The target is a hemerythrin-like domain-containing protein from Rhodospirillales.

Target sequence: MEFGDQFKASWKDSFIVGDSEIDAQHRAFFDEIMAVAQALDRGEGREAVIAFYRVFYGALRVHFRDEEAMLARVAFPDIEEHHAEHQALLASVAAVEGMLLTGEGVDQWRFVVKRLFVALVEHIAGTDMRYKAHLRDFRRKLSPCPERLRRIP

Starting binder: SEEEERAYRRYERELRRIFSADQTDAERRANRRLLRRILSEVLDSDAEFPAFLRVLRKLLNDPRFSRFLRR

All structures and binding changes here were predicted by computer, not measured in the lab.

With tyrosine in place of the binder's Arg36, valine for Leu39, methionine for Leu43 and asparagine for Pro50, predicted binding fell. The variant could not be placed reliably on the target, so only the old contacts offered clues. Arg36 had formed salt bridges with the target's Glu85 and Glu122, which tyrosine cannot do, and both leucines had rested on the target's Val118. The starting binder remained the incumbent.

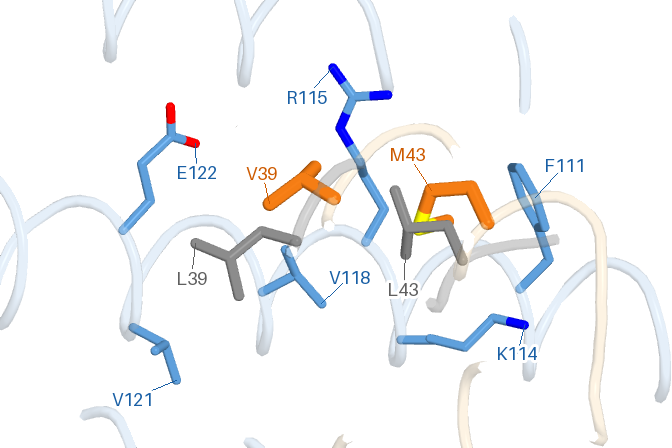
Methionine at 43 and valine at 39 near the target's Phe111, Val118 and Glu122, with old side chains gray, new ones orange and target residues blue. The close-ups each come from a single predicted structure, whose polar contacts are dashed; the text follows the consensus of the predictions, so the two can differ.

With valine in place of Leu60 and methionine for Phe68, the binder was predicted to underperform the incumbent. Its position was uncertain. Phe68 had been peripheral, but Leu60, in the binder's third helix, had nestled against the target's Trp11, Ser14 and Phe15. Valine, shorter and less suited to helices, may have fallen short of those rings.

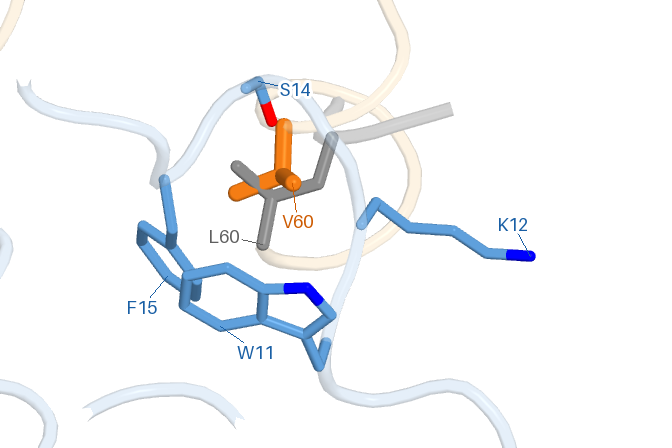
Valine in place of Leu60, beside the target's Trp11, Ser14 and Phe15.

The next design put tyrosine in place of both Arg32 and Leu35, arginine for Ser40 and valine for Leu53: a predicted loss in affinity. No dependable complex emerged. Arg32, in the binder's second helix, had paired with the target's Glu85 and hydrogen-bonded to its Gly126 and Thr127, but any of the swaps could have contributed.

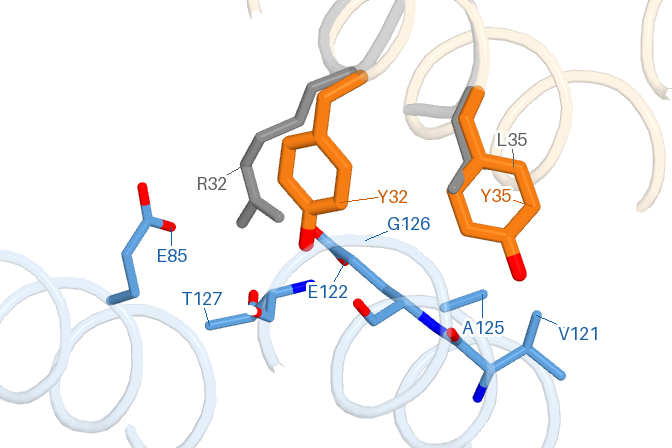
Tyrosines at 32 and 35, laid onto the earlier pose near the target's Glu85, Ala125 and Gly126.

Lysine in place of Arg32, asparagine for Leu35, histidine for Arg36 and glutamine for Pro50 yielded a looser binder in the prediction, again without a clear placement. Lysine kept its position's charge, but mostly neutral histidine would be a poor partner for the target's glutamates. Asparagine also put a polar group where leucine had covered the target's nonpolar Ala125.

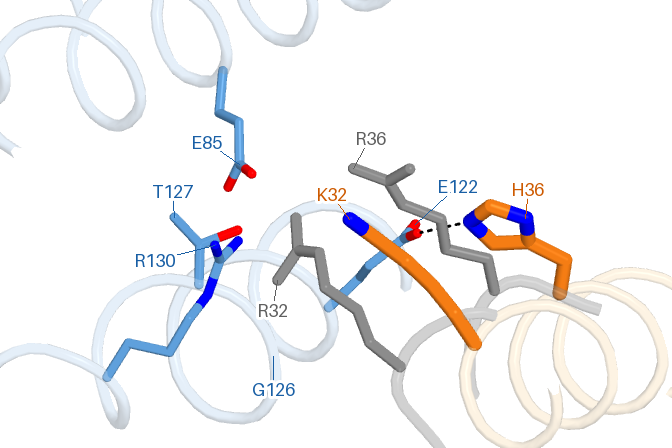
Lysine at 32 and histidine at 36, near the target's Glu85, Glu122 and Thr127.

With tyrosine in place of Arg36, phenylalanine for Leu39, methionine for Leu60 and tyrosine for Arg71, computed binding dropped. The geometry was unresolved. Besides giving up Arg36's charge, this design reshaped the leucines lying against the target's Val118 and Trp11, where being hydrophobic may not have been enough.

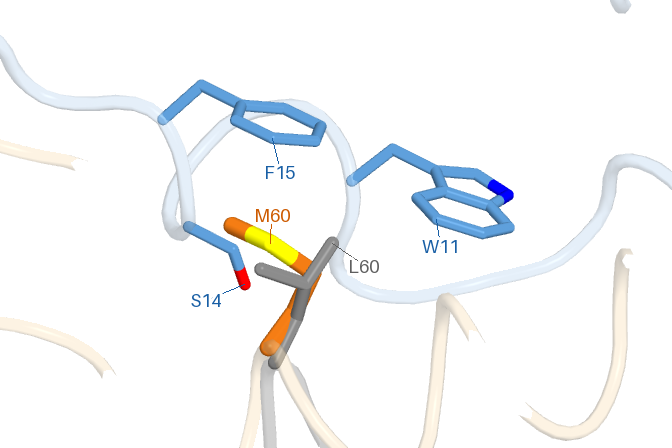
Methionine at 60, laid onto the earlier pose by the target's Trp11, Ser14 and Phe15.

Carrying glutamine in place of Leu35, leucine for Phe52, methionine for Leu53 and phenylalanine for Leu56, the binder fell behind the incumbent in predicted affinity. It found no settled position. Leu56 had fitted among the target's Trp11, Phe15 and Val121, where a rigid ring might crowd, and glutamine again made position 35 polar.

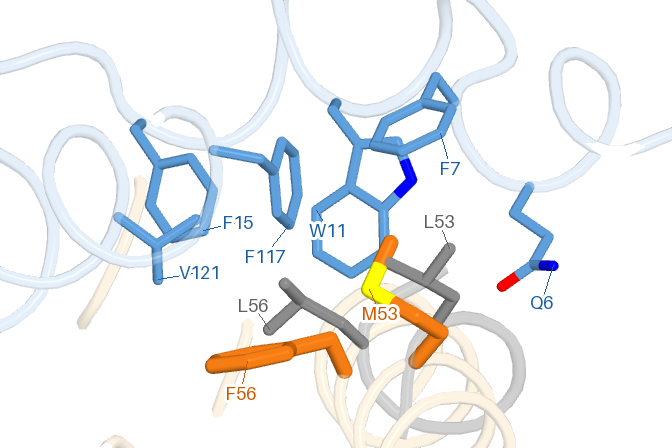
Methionine at 53 and phenylalanine at 56, among the target's Trp11, Phe15, Phe117 and Val121.

Another design had tryptophan in place of Leu43, isoleucine for both Phe49 and Leu56, and aspartate for Arg70: a large predicted loss. The binder's Phe49 had lain against the target's Phe7, Lys114 and Phe117, an aromatic patch well suited to a flat ring. Isoleucine could hardly mimic that fit, though without a trustworthy structure this was only an inference.

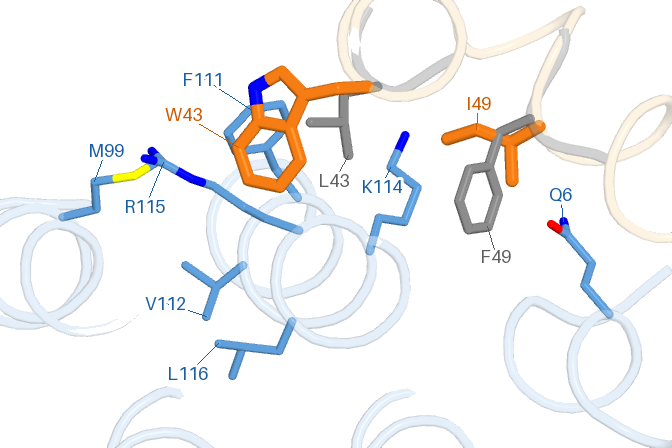
Tryptophan at 43 and isoleucine at 49, laid onto the earlier pose near the target's Phe111, Lys114 and Arg115.

Histidine in place of Arg32, glutamine for Phe49, isoleucine for Leu53 and aspartate for Asn61 gave a much looser modelled binder. Its contacts could not be read reliably. Asn61 had hydrogen-bonded to the target's Ser10, but the more suggestive link to the previous design was the missing ring at 49.

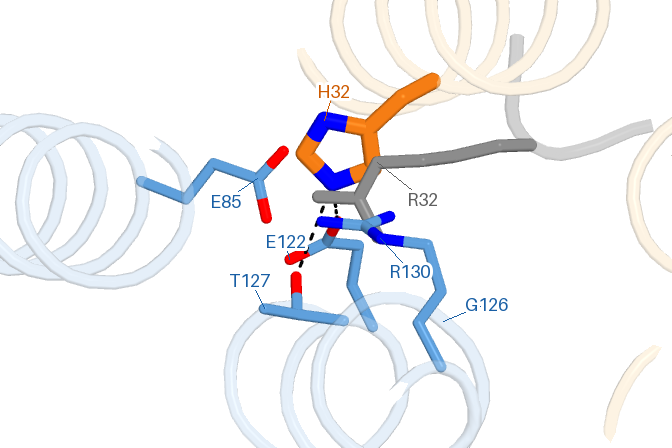
Histidine in place of Arg32, near the target's Glu85, Gly126 and Thr127.

With phenylalanine in place of both Leu35 and Leu69, valine for Leu53 and glycine for Arg57, predicted binding rose. Where leucine had met only the target's Ala125, Phe35 spread across Val121, Ala125 and Gly126, whose small size plausibly left room for a ring. Phe69, in the binder's fourth helix, reached the target's Phe15, Ala125 and Met129 and made a backbone hydrogen bond with its Ile16.

Meanwhile, Val53 and Gly57 largely let go of the target's Gln6 and Trp11. The added nonpolar contact may have outweighed that, but no swap was tested alone. All four were carried forward in the new incumbent.

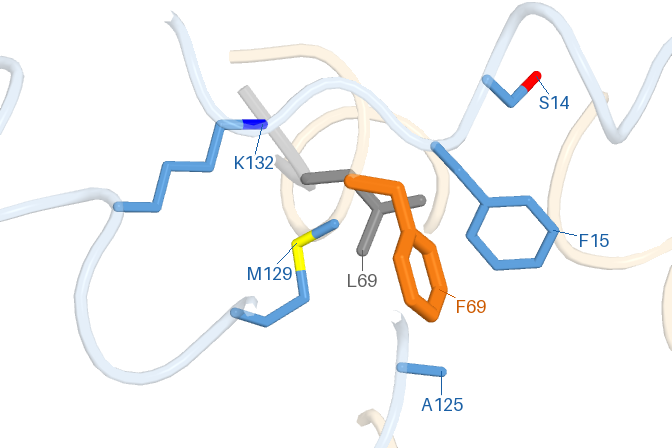
Phenylalanine in place of Leu69, by the target's Phe15, Ala125 and Met129.

With phenylalanine in place of Leu43, valine for Phe69, histidine for Arg70 and leucine for Arg71, the binder roughly matched the incumbent's predicted affinity. Phe43 met the same target residues as leucine: Phe111, Lys114, Arg115 and Val118. Val69 held on to only the target's Met129, while His70 gained a hydrogen bond to its Lys132. Either the changes offset one another or the ring at 69 mattered little. The incumbent stayed.

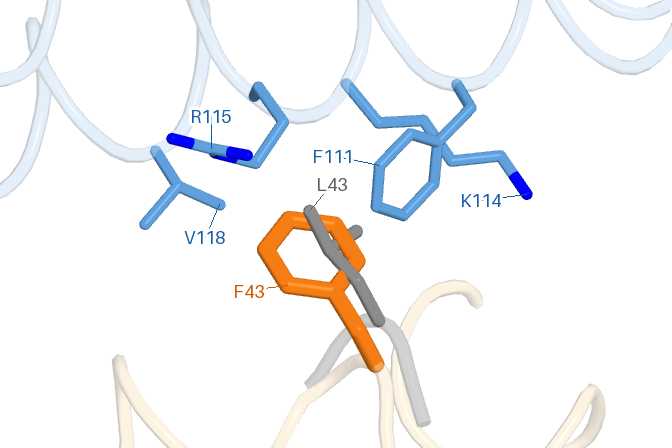
Phenylalanine in place of Leu43, against the target's Phe111, Lys114, Arg115 and Val118.

Next came valine in place of Leu39, isoleucine for Phe49, phenylalanine for Leu60 and tyrosine for Arg71: a steep loss in computed affinity. The binding mode was undefined. Arg71 had only grazed the target, so suspicion fell on the other swaps, which disturbed the packing on the target's Val118, Phe117 and Trp11 at once.

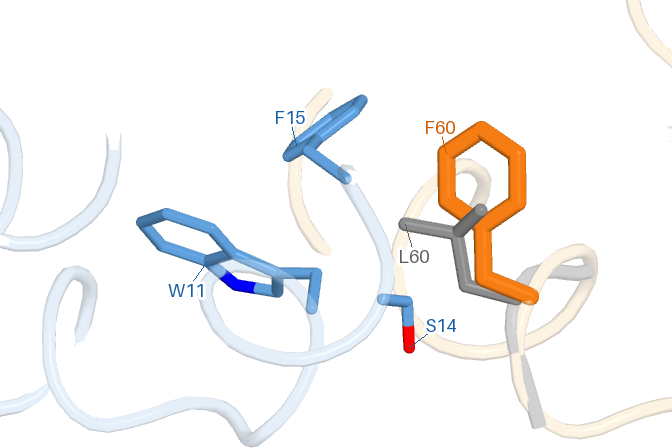
Phenylalanine at 60, laid onto the earlier pose beside the target's Trp11, Ser14 and Phe15.

Methionine in place of Phe35 and glutamine for Arg70 made for a looser predicted binder. Met35 merely brushed the target's Ala125, giving up the ring's broader coverage of Val121 and Gly126. Position 70 made little contact before or after, so losing Phe35 was the likelier cause.

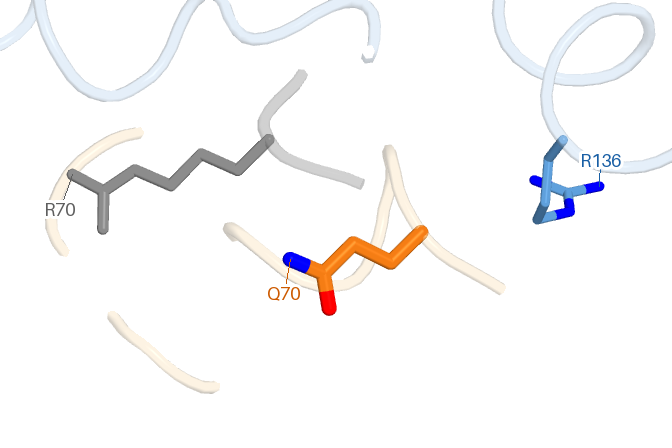
Glutamine in place of Arg70 near the target's Arg136, with the old binder laid onto the new pose.

With isoleucine in place of Arg36, tyrosine for both Phe49 and Phe69, and phenylalanine for Val53, predicted binding fell sharply. No convincing arrangement was found. Isoleucine could not keep the salt bridges to the target's Glu85 and Glu122. Tyrosine preserved the ring at 49, but its hydroxyl may have been hard to accommodate by the target's Phe7 and Phe117.

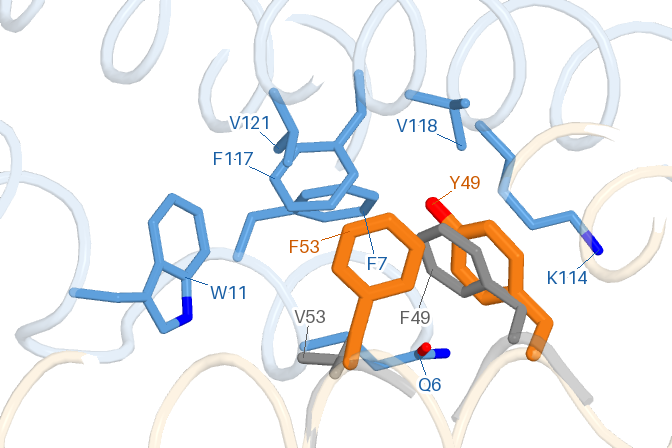
Tyrosine at 49 and phenylalanine at 53, laid onto the earlier pose near the target's Phe7, Trp11 and Phe117.

With leucine in place of Val42 and glutamine for Phe49, the binder was predicted to trail the incumbent by a wide margin. Its placement was doubtful. Val42 had only skimmed the target's Val118, making this the clearest hint that the target's aromatic patch needed Phe49, although crowding by the larger leucine could not be excluded.

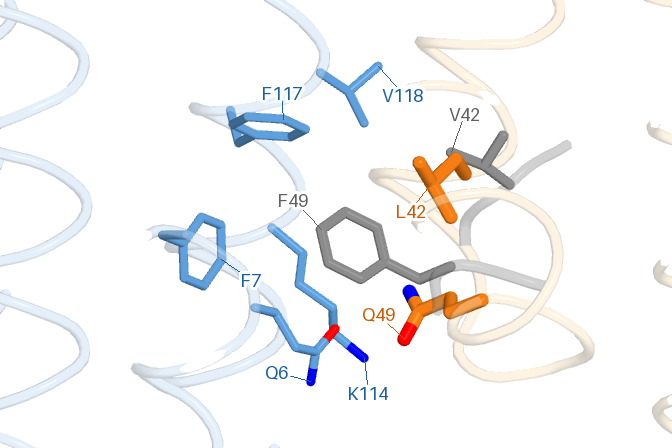
Glutamine at 49 and leucine at 42, laid onto the earlier pose by the target's Phe7, Phe117 and Val118.

A further design put leucine in place of Arg32 and alanine for Pro50: a large predicted gain in affinity. In the incumbent, Arg32 had formed salt bridges with the target's Glu81 and Glu85 but also pressed against its positively charged Arg130. Leu32 traded that mixed environment for simple packing on the target's Gly126, and the binder's Leu56 picked up contact with the target's Phe15.

Ala50, like proline, hardly reached the target's Gln6, though it may have steadied the binder's third helix. Relief of charge repulsion was also plausible, but tyrosine and histidine at 32 had brought no gain in their earlier combinations. The credit could not be divided, and both swaps joined the incumbent.

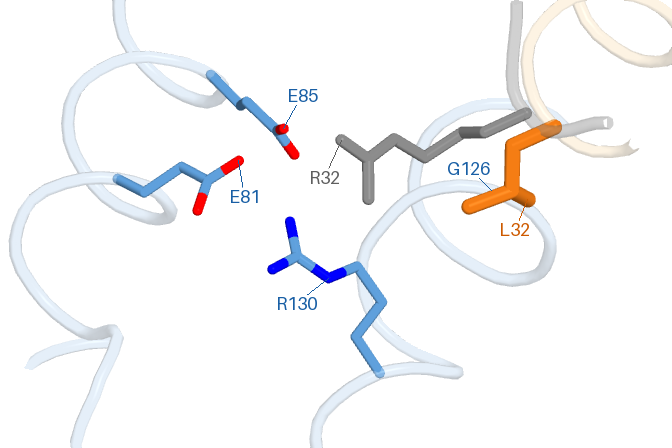
Leucine in place of Arg32, near the target's Glu81, Glu85, Gly126 and Arg130.

Methionine in place of Arg36, alanine for Leu39, tyrosine for Phe49 and lysine for Arg70 yielded a far looser binder in the model, with no reliable fit. Methionine lacked arginine's means of bonding to the target's glutamates and Thr127, alanine probably left a gap over its Val118, and position 49 again carried a hydroxyl.

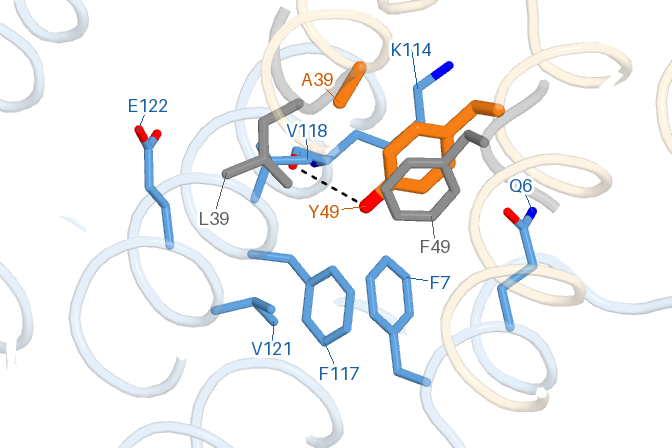
Tyrosine at 49 and alanine at 39, near the target's Phe7, Phe117, Val118 and Glu122.

With glutamine in place of Leu32, aspartate for Phe49, tryptophan for Phe69 and glutamate for Arg70, computed binding plunged. The complex was too uncertain to inspect. Although the target's Lys114 lay nearby, aspartate would have brought a charge to a largely nonpolar patch, probably a poor exchange for the ring.

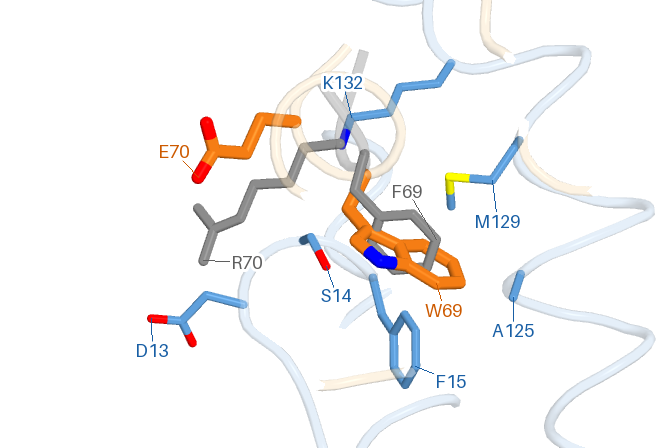
Tryptophan at 69 and glutamate at 70, by the target's Phe15, Met129 and Lys132.

With aspartate in place of Asn61 and glutamine for Arg71, the binder was predicted to underperform the incumbent. Position 61 stayed marginal, near the target's Ser10. At the binder's tip, Gln71 lost Arg71's hydrogen bond to the target's Arg136, and Arg70 lost its bond to the target's Lys132. Both bonds had involved backbone atoms, so the tail may have shifted, perhaps in response to the more negative charge.

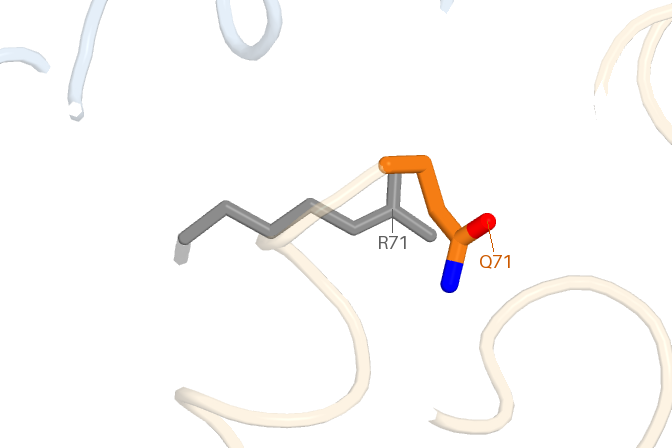
Glutamine in place of Arg71, with the old binder laid onto the new pose and no target residue close enough to draw.

The best design overall therefore carried Leu32, Phe35, Ala50, Val53, Gly57 and Phe69. It had a confidently modelled interface and was predicted to bind far better than the starting binder.

Final binder: SEEEERAYRRYERELRRIFSADQTDAERRANLRLFRRILSEVLDSDAEFAAFVRVLGKLLNDPRFSRFFRR

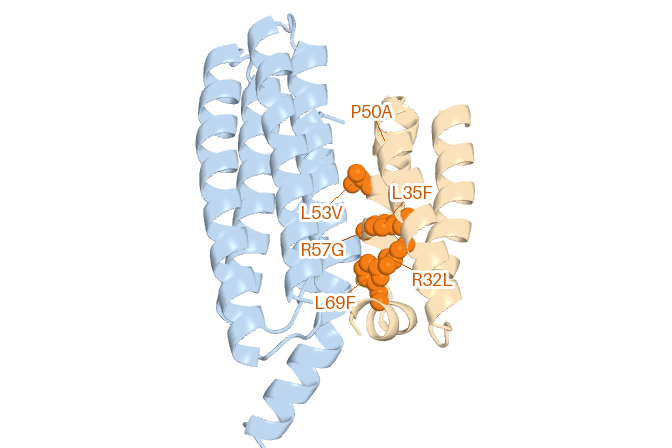
The final complex, with the target pale blue, the binder pale orange and side chains that differ from the start as orange spheres.

For this target, the predictions favored a broad hydrophobic face, with phenylalanine at binder position 49 against the target's Phe7 and Phe117. Every large predicted loss included a swap there, whether to isoleucine, glutamine, tyrosine or aspartate, though always alongside other changes. Around it, they favored leucines at 39, 56 and 60, covering the target's Val118, Val121, Phe15 and Trp11. Position 43 accepted leucine or phenylalanine, and the smaller Val53 and Gly57 were tolerated.

Over the target's Ala125 and Gly126, the predictions favored phenylalanine at 35 and leucine at 32, the latter arriving together with alanine at 50. Charge had its place at the edges: Arg36 paired with the target's Glu85 and Glu122, and the binder's Asp46 with the target's Lys114. The tail, from 69 to 71, allowed some variation but was not freely changeable. The changes to avoid, on these predictions, were replacing Phe49, removing the charge at 36, reshaping the leucines at 39, 56 and 60, and putting a polar side chain at 35.